# A greasy, lysine-ringed helical face, and what a binder can do with it

Let us begin with a phenylalanine. It sits on the outside of a helix, where a bulky aromatic ring is an awkward thing to leave in water, and lysines crowd around it. A binder has to cover the ring and answer the charges. The target is a hemerythrin-like domain-containing protein from Thermoprotei, and the binder is a 90-residue minibinder.

Target sequence: MELVLNLLIEDHEKFKKILNEIMEHVKDFNREPKTPKEKFNTIKNIVFSLHKFTILAHTFKNHVELRELTLSSIIVKSNLEKQNSELQKCQKNIAVLLKSIRETLSSFVNRETDSISETALITFRKFIEVRNVFNEFMRCEKKVLEEIKAIY

Starting binder sequence: MKIKEALKKAIEYLEEIEKIIDEISEDEDPEDKKEIIKDGYKRLEKILEDFMELLEEGFEKNPEEPDEVYKLFKEFMKKFDKVDKKLLKV

The predicted pose of the binder on its target:
């Protein structure tokens, strides 16, 4: 029990770290690259964002699966259904936004227009939204996990 | 290695991963499917990590024409997205 709760809370630090790394790379997406060096740096930042997004999505999927496998019965037995309902809403919001980012990236690769800066700007704005929703999710989940820890 | 050559190799590697995914049988043992998915994600992360290491060397060490790199990069992203979507469905 305590080992699983600790693993889930440790993942919150991973989510924060990954999201901070993404924001570090997307800060400069606010202007059109003009020089060869600026175009190269834009490509670099998109690749870093894609890499961190892939890790974030995979880590989140594994995290949710672990919690649901190990804690779903305990949540029911502990009368935490209301708190879990709020958590599930936050979780669904993350899933929707991760799908939206994936669709944004897919739209970029299928476009006949070749604006790197447009894709970068859209990606930046999507990651701001993801960071906010992840913060909400982590707050909701921490509340549930701490109530379980207090009982067991 | 030049960035365009790395992108071409990455695209070939993605095609190999896609072939592995496409060959997964519906009757495959669920535990074997989990291992294939896990390996697929590790391979995707490795491709991106290797590419990032080349990009970290900077433009001055990789002075390839950016518009040519961009065209090949779009092809890479298209293939990456396709493989990633397939992994999610397995």
């Amino acid at each position: 029990m305590e080992l699983v709760l600790n693993l889930l809370i440790e993942d919150h630090e991973k989510f924060k770290k990954i999201l901070n790394e993404i924001m570090e790379h997307v800060k400069d997406f606010n202007r059109e690259p003009k020089t060869p060096k600026e175009k190269f740096n834009t490509i670099k930042n998109i690749v870093f964002s894609l890499h961190k997004f892939t890790i974030l999505a995979h880590t989140f999927k594994n995290h949710v699966e672990l919690r649901e496998l190990t804690l779903s019965s305990i949540i029911v037995k502990s009368n935490l259904e209301k708190q879990n309902s709020e958590l599930q809403k936050c979780q669904k919001n993350i899933a929707v936004l991760l799908k939206s980012i994936r669709e944004t990236l897919s739209s970029f690769v299928n476009r006949e227009t070749d604006s790197i800066s447009e894709t970068a700007l859209i990606t930046f704005r999507k990651f701001i939204e993801v960071r906010n929703v992840f913060n909400e999710f982590m707050r909701c989940e921490k509340k549930v996990l701490e109530e379980i820890k207090a009982i067991y | 290695m030049k960035i365009k050559e790395a992108l071409k190799k990455a695209i070939e590697y993605l095609e190999e991963i896609e072939k592995i995914i496409d060959e997964i049988s519906e009757d495959e043992d669920p535990e074997d499917k989990k291992e294939i998915i896990k390996d697929g994600y590790k391979r995707l992360e490795k491709i991106l990590e290797d590419f990032m290491e080349l990009l970290e060397e900077g433009f001055e060490k990789n002075p390839e024409e950016p518009d040519e790199v961009y065209k090949l990069f779009k092809e890479f992203m298209k293939k990456f997205d396709k493989v990633d979507k397939k992994l999610l469905k397995v």

That phenylalanine is the target's Phe40. Nearby lie Pro36, Ile43 and Val47, with Lys37, Lys39 and Lys44 among them. Further along come Leu50, His51, Thr54 and His58, and a second helix adds Arg102, Leu105, Ser106 and Val109. The starting binder met this surface with helices 2 and 3. Its Leu55 and Phe59 covered Phe40, while its Glu56 and Glu60 paired with Lys44 and Lys37.

Every structure and every verdict here was computed by a model scoring predicted interfaces; nothing was measured. The starting design was the first "current lead", and each candidate was compared with the lead of its moment.

## Candidate 1: Leu48→Ser + Glu60→Tyr

Both changes fell on binder helix 2. Leu48 rested against the target's Leu50 and His51, and Glu60 formed a salt bridge with Lys37. What would you expect from a small polar residue in the first place and a neutral ring in the second?

Set against the current lead, this pair underperformed it in the predictions, and the lead stayed. The model could not place the variant reliably, so there are no new contacts to read. A likely reason is that serine offers much less nonpolar surface than leucine, though the loss of Glu60's charge came in the same step.

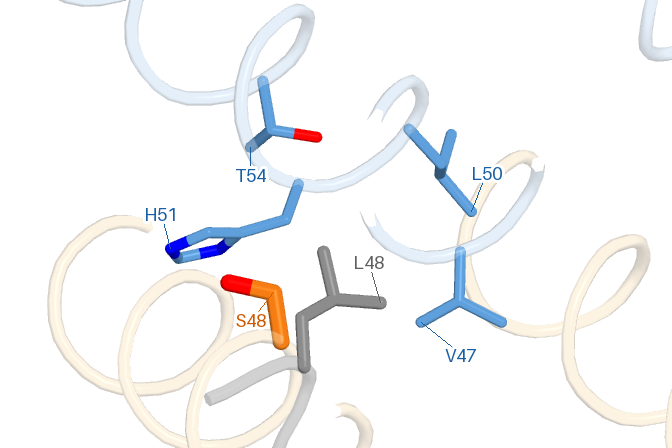
Leu48→Ser laid onto the earlier design's pose, with the old side chain gray, the new one orange, and target residues Val47, Leu50, His51 and Thr54 blue. Here and below, any dashes link polar atoms that lie close in one sampled model; the description keeps to bonds found in a majority of the models.

## Candidate 2: Met77→Gln + Lys78→Leu

Next came two neighbors on helix 3. Met77 lay against the target's Leu105 and Val109, and Lys78 also leaned on Val109. One change made a greasy position polar, and the other did the reverse.

With this pair, the binder was predicted to grip the target worse, so the lead did not move. Again the model gave no dependable placement. Glutamine is probably a poor substitute for methionine beside leucine and valine, but the two effects cannot be separated.

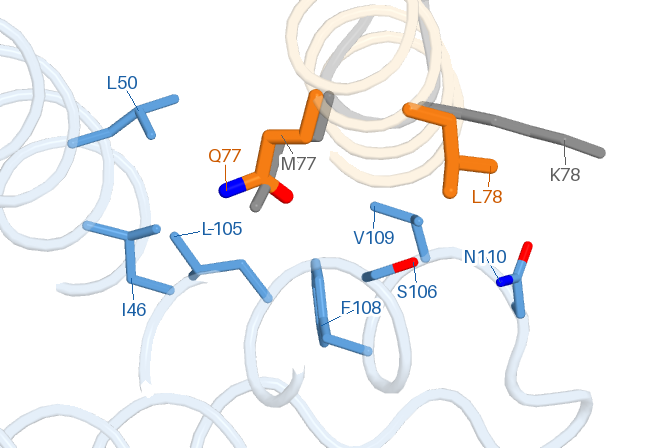
Met77→Gln and Lys78→Leu laid onto the earlier design's pose, near target residues Leu105, Val109 and Asn110.

## Candidate 3: Glu56→Leu + Asp84→Leu

Here two acids became leucines. Glu56, on helix 2, paired with the target's Lys44 and touched Phe48. Asp84, on helix 3, made a salt bridge with Arg102.

In the computational screen, the double change was predicted to weaken binding, and the lead was kept. No trustworthy pose came back. The plain inference is that two charge pairs with basic target residues were given up at once, and added grease did not make up for them.

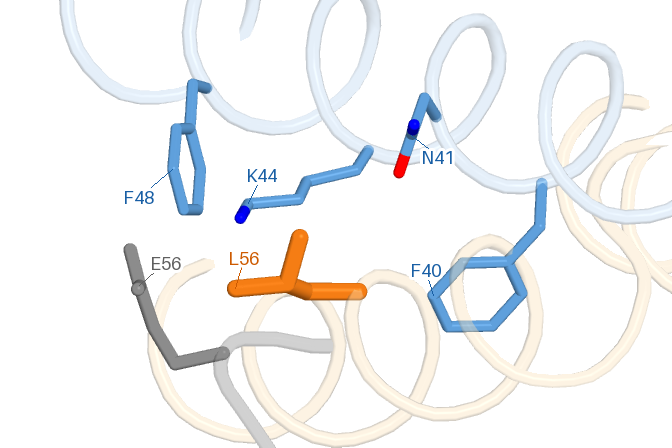
Glu56→Leu laid onto the earlier design's pose, with target residues Phe40, Asn41, Lys44 and Phe48.

## Candidate 4: Tyr41→Phe + Asp84→Leu

Asp84→Leu returned with a different partner. Tyr41, on helix 2, rested on the target's His58, and the change removed only its hydroxyl. Asp84 still had its salt bridge with Arg102 to lose.

This variant's predicted affinity probably rose far above that of the current lead, and it became the new lead. Phe41 now touched His58 and Lys61, and Leu84 lay against Phe53 and Arg102. Elsewhere, Leu88 reached Ala57. More nonpolar contact at this end may explain the gain, but the model never tested either change alone.

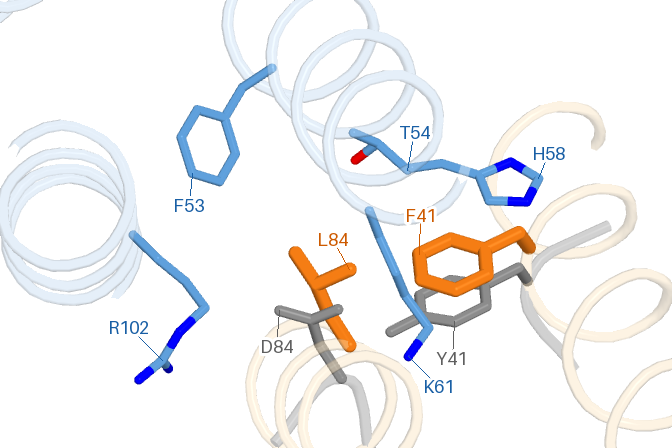
Tyr41→Phe and Asp84→Leu beside target residues Phe53, His58, Lys61 and Arg102.

## Candidate 5: Glu65→Ile + Leu87→Arg

Working now from the Phe41/Leu84 lead, the next changes fell at Glu65, in the loop between helices, and Leu87, on helix 3. Glu65 had no steady contact with the target, and Leu87 only grazed Lys61.

Against the current lead, this candidate was predicted to do far worse, and it was set aside. Yet both new residues found partners: Ile65 met Phe40, and Arg87 hydrogen-bonded to His58. The binder also shifted, and Phe41 lost His58 and Lys61. An added positive charge near Lys61 may have contributed. New contacts at the changed sites did not guarantee a better prediction.

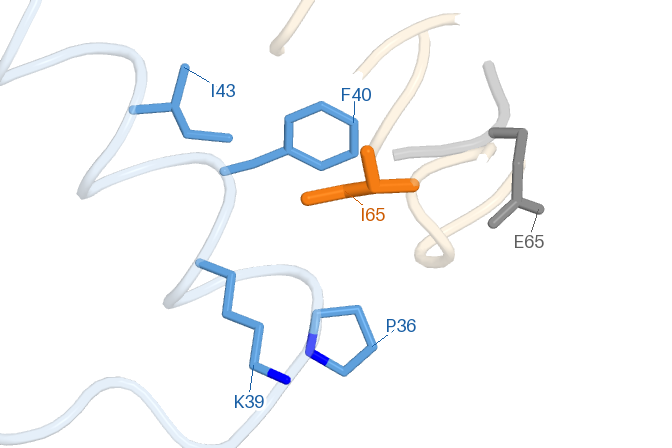
Glu65→Ile near target residues Pro36, Lys39, Phe40 and Ile43.

## Candidate 6: Lys38→Met + Phe41→Gln

Both positions are on helix 2. Lys38 came only loosely near the target's His58, while Phe41 lay against His58 and Lys61.

With these changes, the binder was predicted to grip the target much worse, and the lead held. Neither new residue kept a steady contact, and the whole pose moved. Glutamine is more polar than phenylalanine and has no ring, so it probably could not replace the aromatic contact.

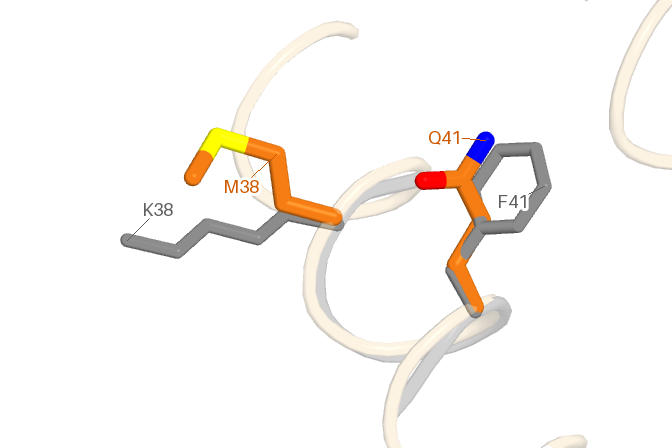
Phe41→Gln and Lys38→Met, with the old binder laid onto the new pose and no target residue close enough to be drawn.

## Candidate 7: Leu84→Val + Leu88→Ala

Two helix 3 leucines were trimmed. Leu84 touched the target's Phe53 and Arg102, and Leu88 touched Ala57.

The screen predicted a large weakening, so the leucines stayed. Val84 now met Thr54, and the backbone of residue 88 hydrogen-bonded to His58 as the binder shifted. The smaller side chains probably left less nonpolar surface to bury.

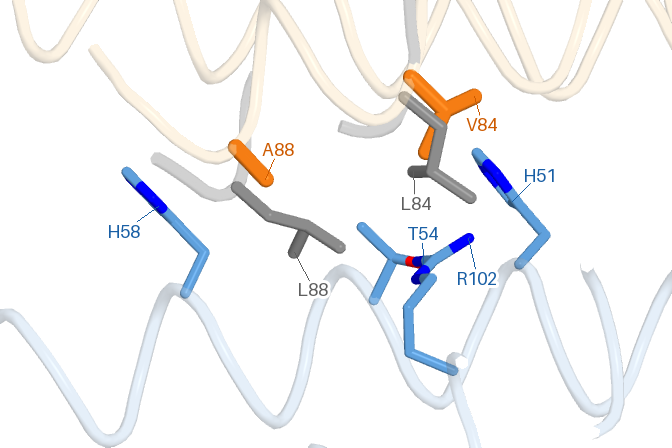
Leu84→Val and Leu88→Ala, with the old binder laid onto the new pose, near target residues His51, Thr54, His58 and Arg102.

## Candidate 8: Leu48→Met + Lys85→Ala

Leu48 was touching Val47, Leu50 and His51. Lys85, on helix 3, lay along Arg102, an uncomfortable pairing of like charges. One change was conservative, and the other removed that repulsion.

The variant's predicted affinity probably sank far below the current lead's, and the lead was retained. Met48 kept all three of its neighbors, and Ala85 still touched Arg102. Glu49 lost a hydrogen bond to His51, but these contacts do not really explain so large a fall.

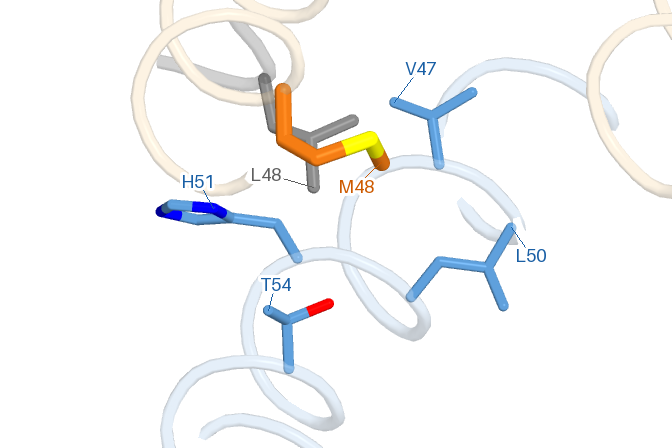
Leu48→Met beside target residues Val47, Leu50, His51 and Thr54.

## Candidate 9: Phe59→His + Tyr70→His

Two aromatic residues became histidines. Phe59, on helix 2, covered Pro36, Lys37 and Phe40. Tyr70, on helix 3, rested on Ile43.

Measured against the current lead, the pair underperformed badly in the predictions, and the lead went on unchanged. The model offered no reliable pose. Histidine is smaller and more polar than either residue it replaced, which probably suits this greasy patch less well.

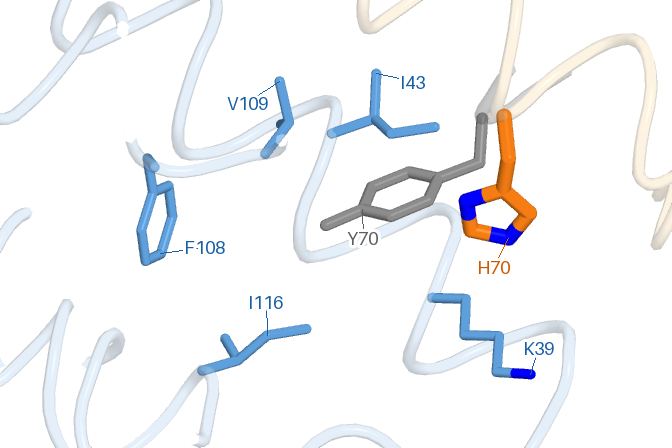
Tyr70→His laid onto the earlier design's pose, near target residues Lys39, Ile43, Phe108, Val109 and Ile116.

## Candidate 10: Phe51→Trp + Asp81→Glu

Phe51, on helix 2, touched the target's Val47. Asp81, on helix 3, formed a salt bridge with Arg102 and lay against Ser106. Both changes kept the chemical character and added size.

With them, the binder was predicted to hold the target far less well, and the lead stood. Trp51 found no steady contact, while Glu81 hydrogen-bonded to Ser106 but lost Arg102. The larger ring may simply not have fitted, although the lost charge pair could matter as much.

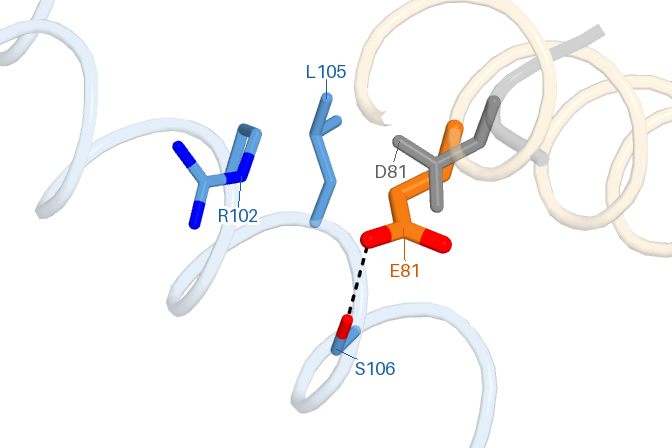
Asp81→Glu beside target residues Arg102, Leu105 and Ser106.

## Candidate 11: Glu64→Gly + Pro66→Ala

These changes fell where the loop runs into helix 3. Glu64 brushed Phe40, and Pro66 touched Pro36, Lys39 and Phe40.

In the screen, binding was predicted to stay about the same, and the current lead was kept. Gly64 made no steady contact. Ala66 still met Pro36 and Phe40, and that surviving nonpolar contact may be why little changed.

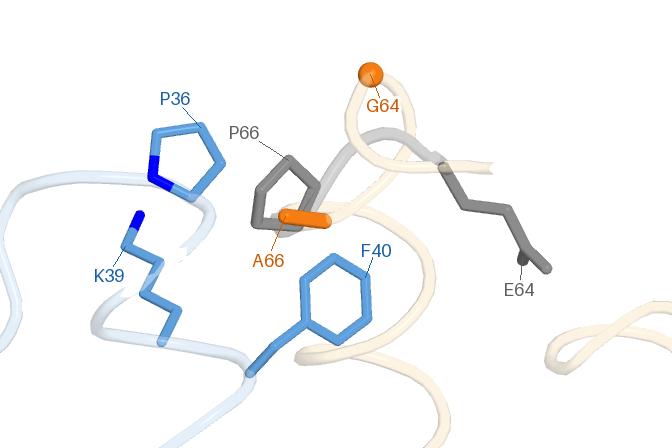
Pro66→Ala and Glu64→Gly near target residues Pro36, Lys39 and Phe40.

## Candidate 12: Leu48→His + Val69→Ile

Leu48 came up again, still against Val47, Leu50 and His51. Its partner, Val69 on helix 3, touched Phe40 and gained just one carbon.

This variant's affinity probably fell far below the current lead's, by the model's estimate, so neither change was carried forward. There was no dependable pose to inspect. The more polar histidine is the likelier culprit, but that remains a guess.

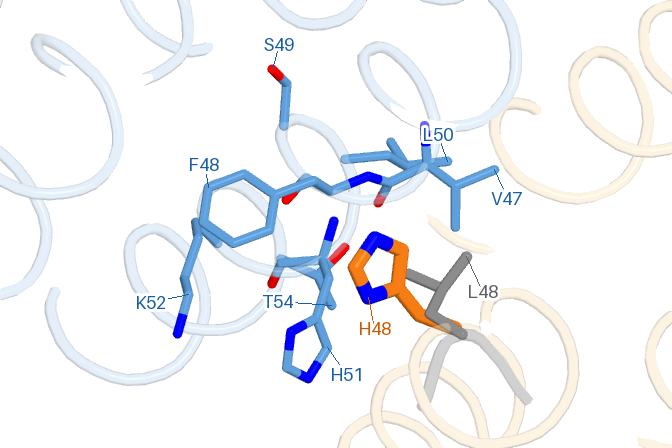
Leu48→His laid onto the earlier design's pose, near target residues Val47, Leu50, His51 and Thr54.

## Candidate 13: Phe41→Thr + Lys78→Leu

Phe41 was in contact with His58 and Lys61. Lys78 made only a glancing approach to Asn110.

The pair was predicted to fall far short of the current lead, which remained in place. Thr41 merely skimmed His51 and Ile55, and Leu78 came no closer to Asn110 than the lysine had. Threonine is small and has no ring, so it probably covered too little of this surface.

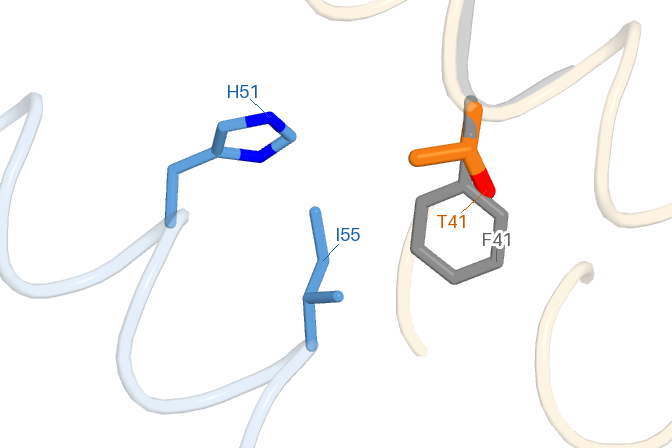
Phe41→Thr, with the old binder laid onto the new pose, near target residues His51 and Ile55.

## Candidate 14: Pro66→Gly + Leu84→Val

Both sites had been visited before. Pro66 touched Pro36, Lys39 and Phe40; Leu84 touched Phe53 and Arg102.

With this combination, the binder was predicted to grip the target worse, and the lead was unchanged. Gly66 retained only faint contacts, and Val84 kept Arg102 but lost Phe53. Less side chain at both sites probably meant less buried surface.

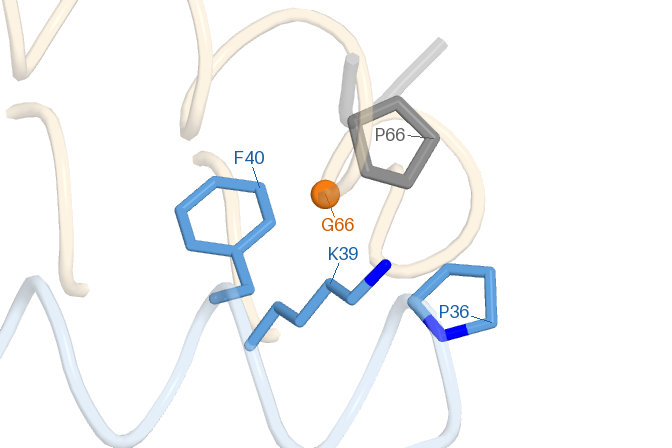
Pro66→Gly near target residues Pro36, Lys39 and Phe40.

## Candidate 15: Glu60→Gln + Asp67→Trp

Two acids faced two lysines: Glu60 paired with Lys37, and Asp67, on helix 3, paired with Lys39. Both changes removed the negative charge.

The screen predicted weaker binding, so the acids stayed. Neither Gln60 nor Trp67 held a steady contact, and the pose shifted. Losing both salt bridges is the simplest explanation.

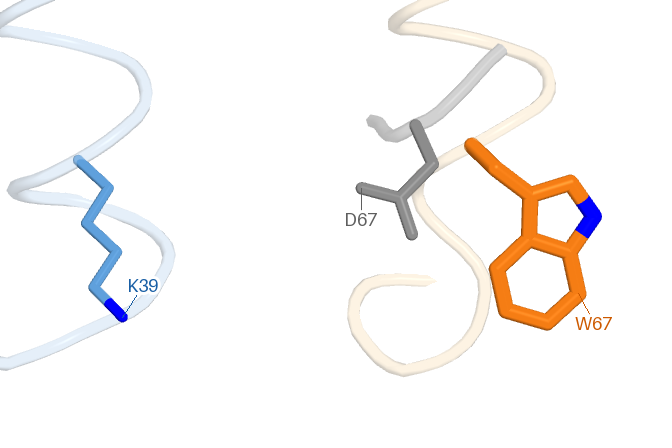
Asp67→Trp beside target residue Lys39.

## Candidate 16: Phe73→Gln + Phe80→Gln

Two helix 3 phenylalanines became polar. Phe73 sat among Ile43, Ile46, Val47 and Val109, and Phe80 lay against Leu50. On the evidence so far, would you have kept them?

This variant's affinity probably rose above the current lead's, according to the model, and it took over as lead. Gln73 hydrogen-bonded to the backbone of Phe40 while still touching Phe40 and Ile43, and Gln80 hydrogen-bonded to the backbone of Val47. The pose moved too. Those polar partners may have repaid the lost grease, though the two changes were not separated.

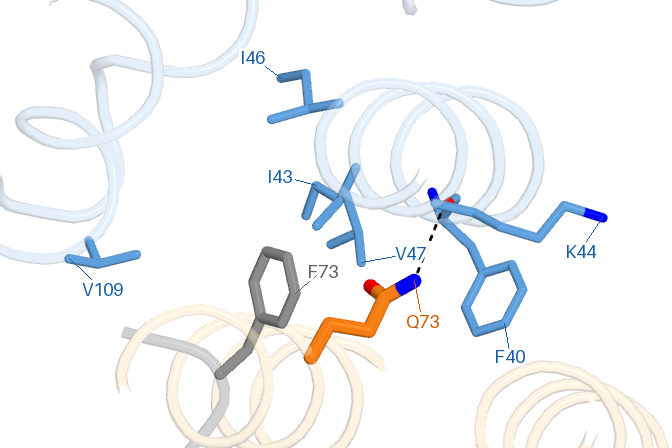
Phe73→Gln near target residues Phe40, Ile43, Ile46, Val47 and Val109.

## The overall best

That last lead was the best design overall, predicted to be far better than the start. It carried Tyr41→Phe, Asp84→Leu, Phe73→Gln and Phe80→Gln.

Final binder sequence: MKIKEALKKAIEYLEEIEKIIDEISEDEDPEDKKEIIKDGFKRLEKILEDFMELLEEGFEKNPEEPDEVYKLQKEFMKKQDKVLKKLLKV

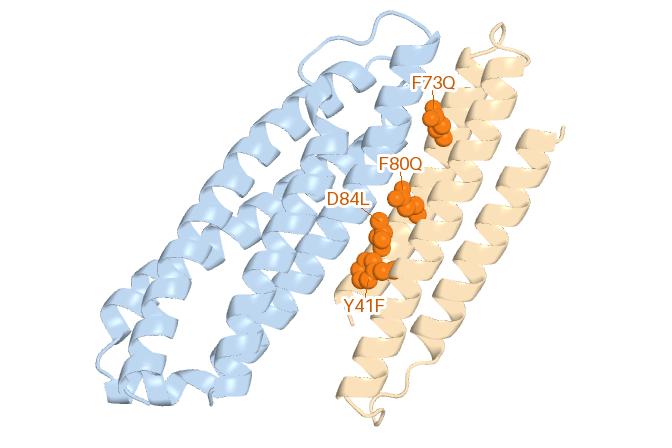
The whole final complex, with the target pale blue, the binder pale orange, and the side chains that differ from the start shown as orange spheres.

## What this target wants from a binder

The predictions favored a nonpolar core with charge around it. On helix 2, position 41 favored phenylalanine, which in the final model touched His51, Thr54, Ile55 and His58; glutamine and threonine both appeared in much weaker candidates. Position 48 favored leucine over serine, methionine and histidine. Phe59 and Tyr70 looked worth keeping around Phe40, and leucine at 84 and 88 looked better than trimmed versions.

The target's lysines called for acids. Glu56 and Glu60 paired with Lys37 and Lys44 in the final model, and candidates that neutralized either one fared worse. Position 84 was the exception, where leucine in place of an acid appeared in a lead.

Polar residues were not ruled out. Glutamine at 73 and 80 was favored where it could reach the target's backbone, whereas glutamine at 41 and 77 came with losses. Position 66 seemed to tolerate alanine; glycine there was less promising.

The things to avoid, then, are shrinking the greasy contacts, discarding acids that face lysines, and assuming that a bigger ring or a new contact must help. Since every candidate changed two residues at once, these remain predicted tendencies, not proven effects of single positions.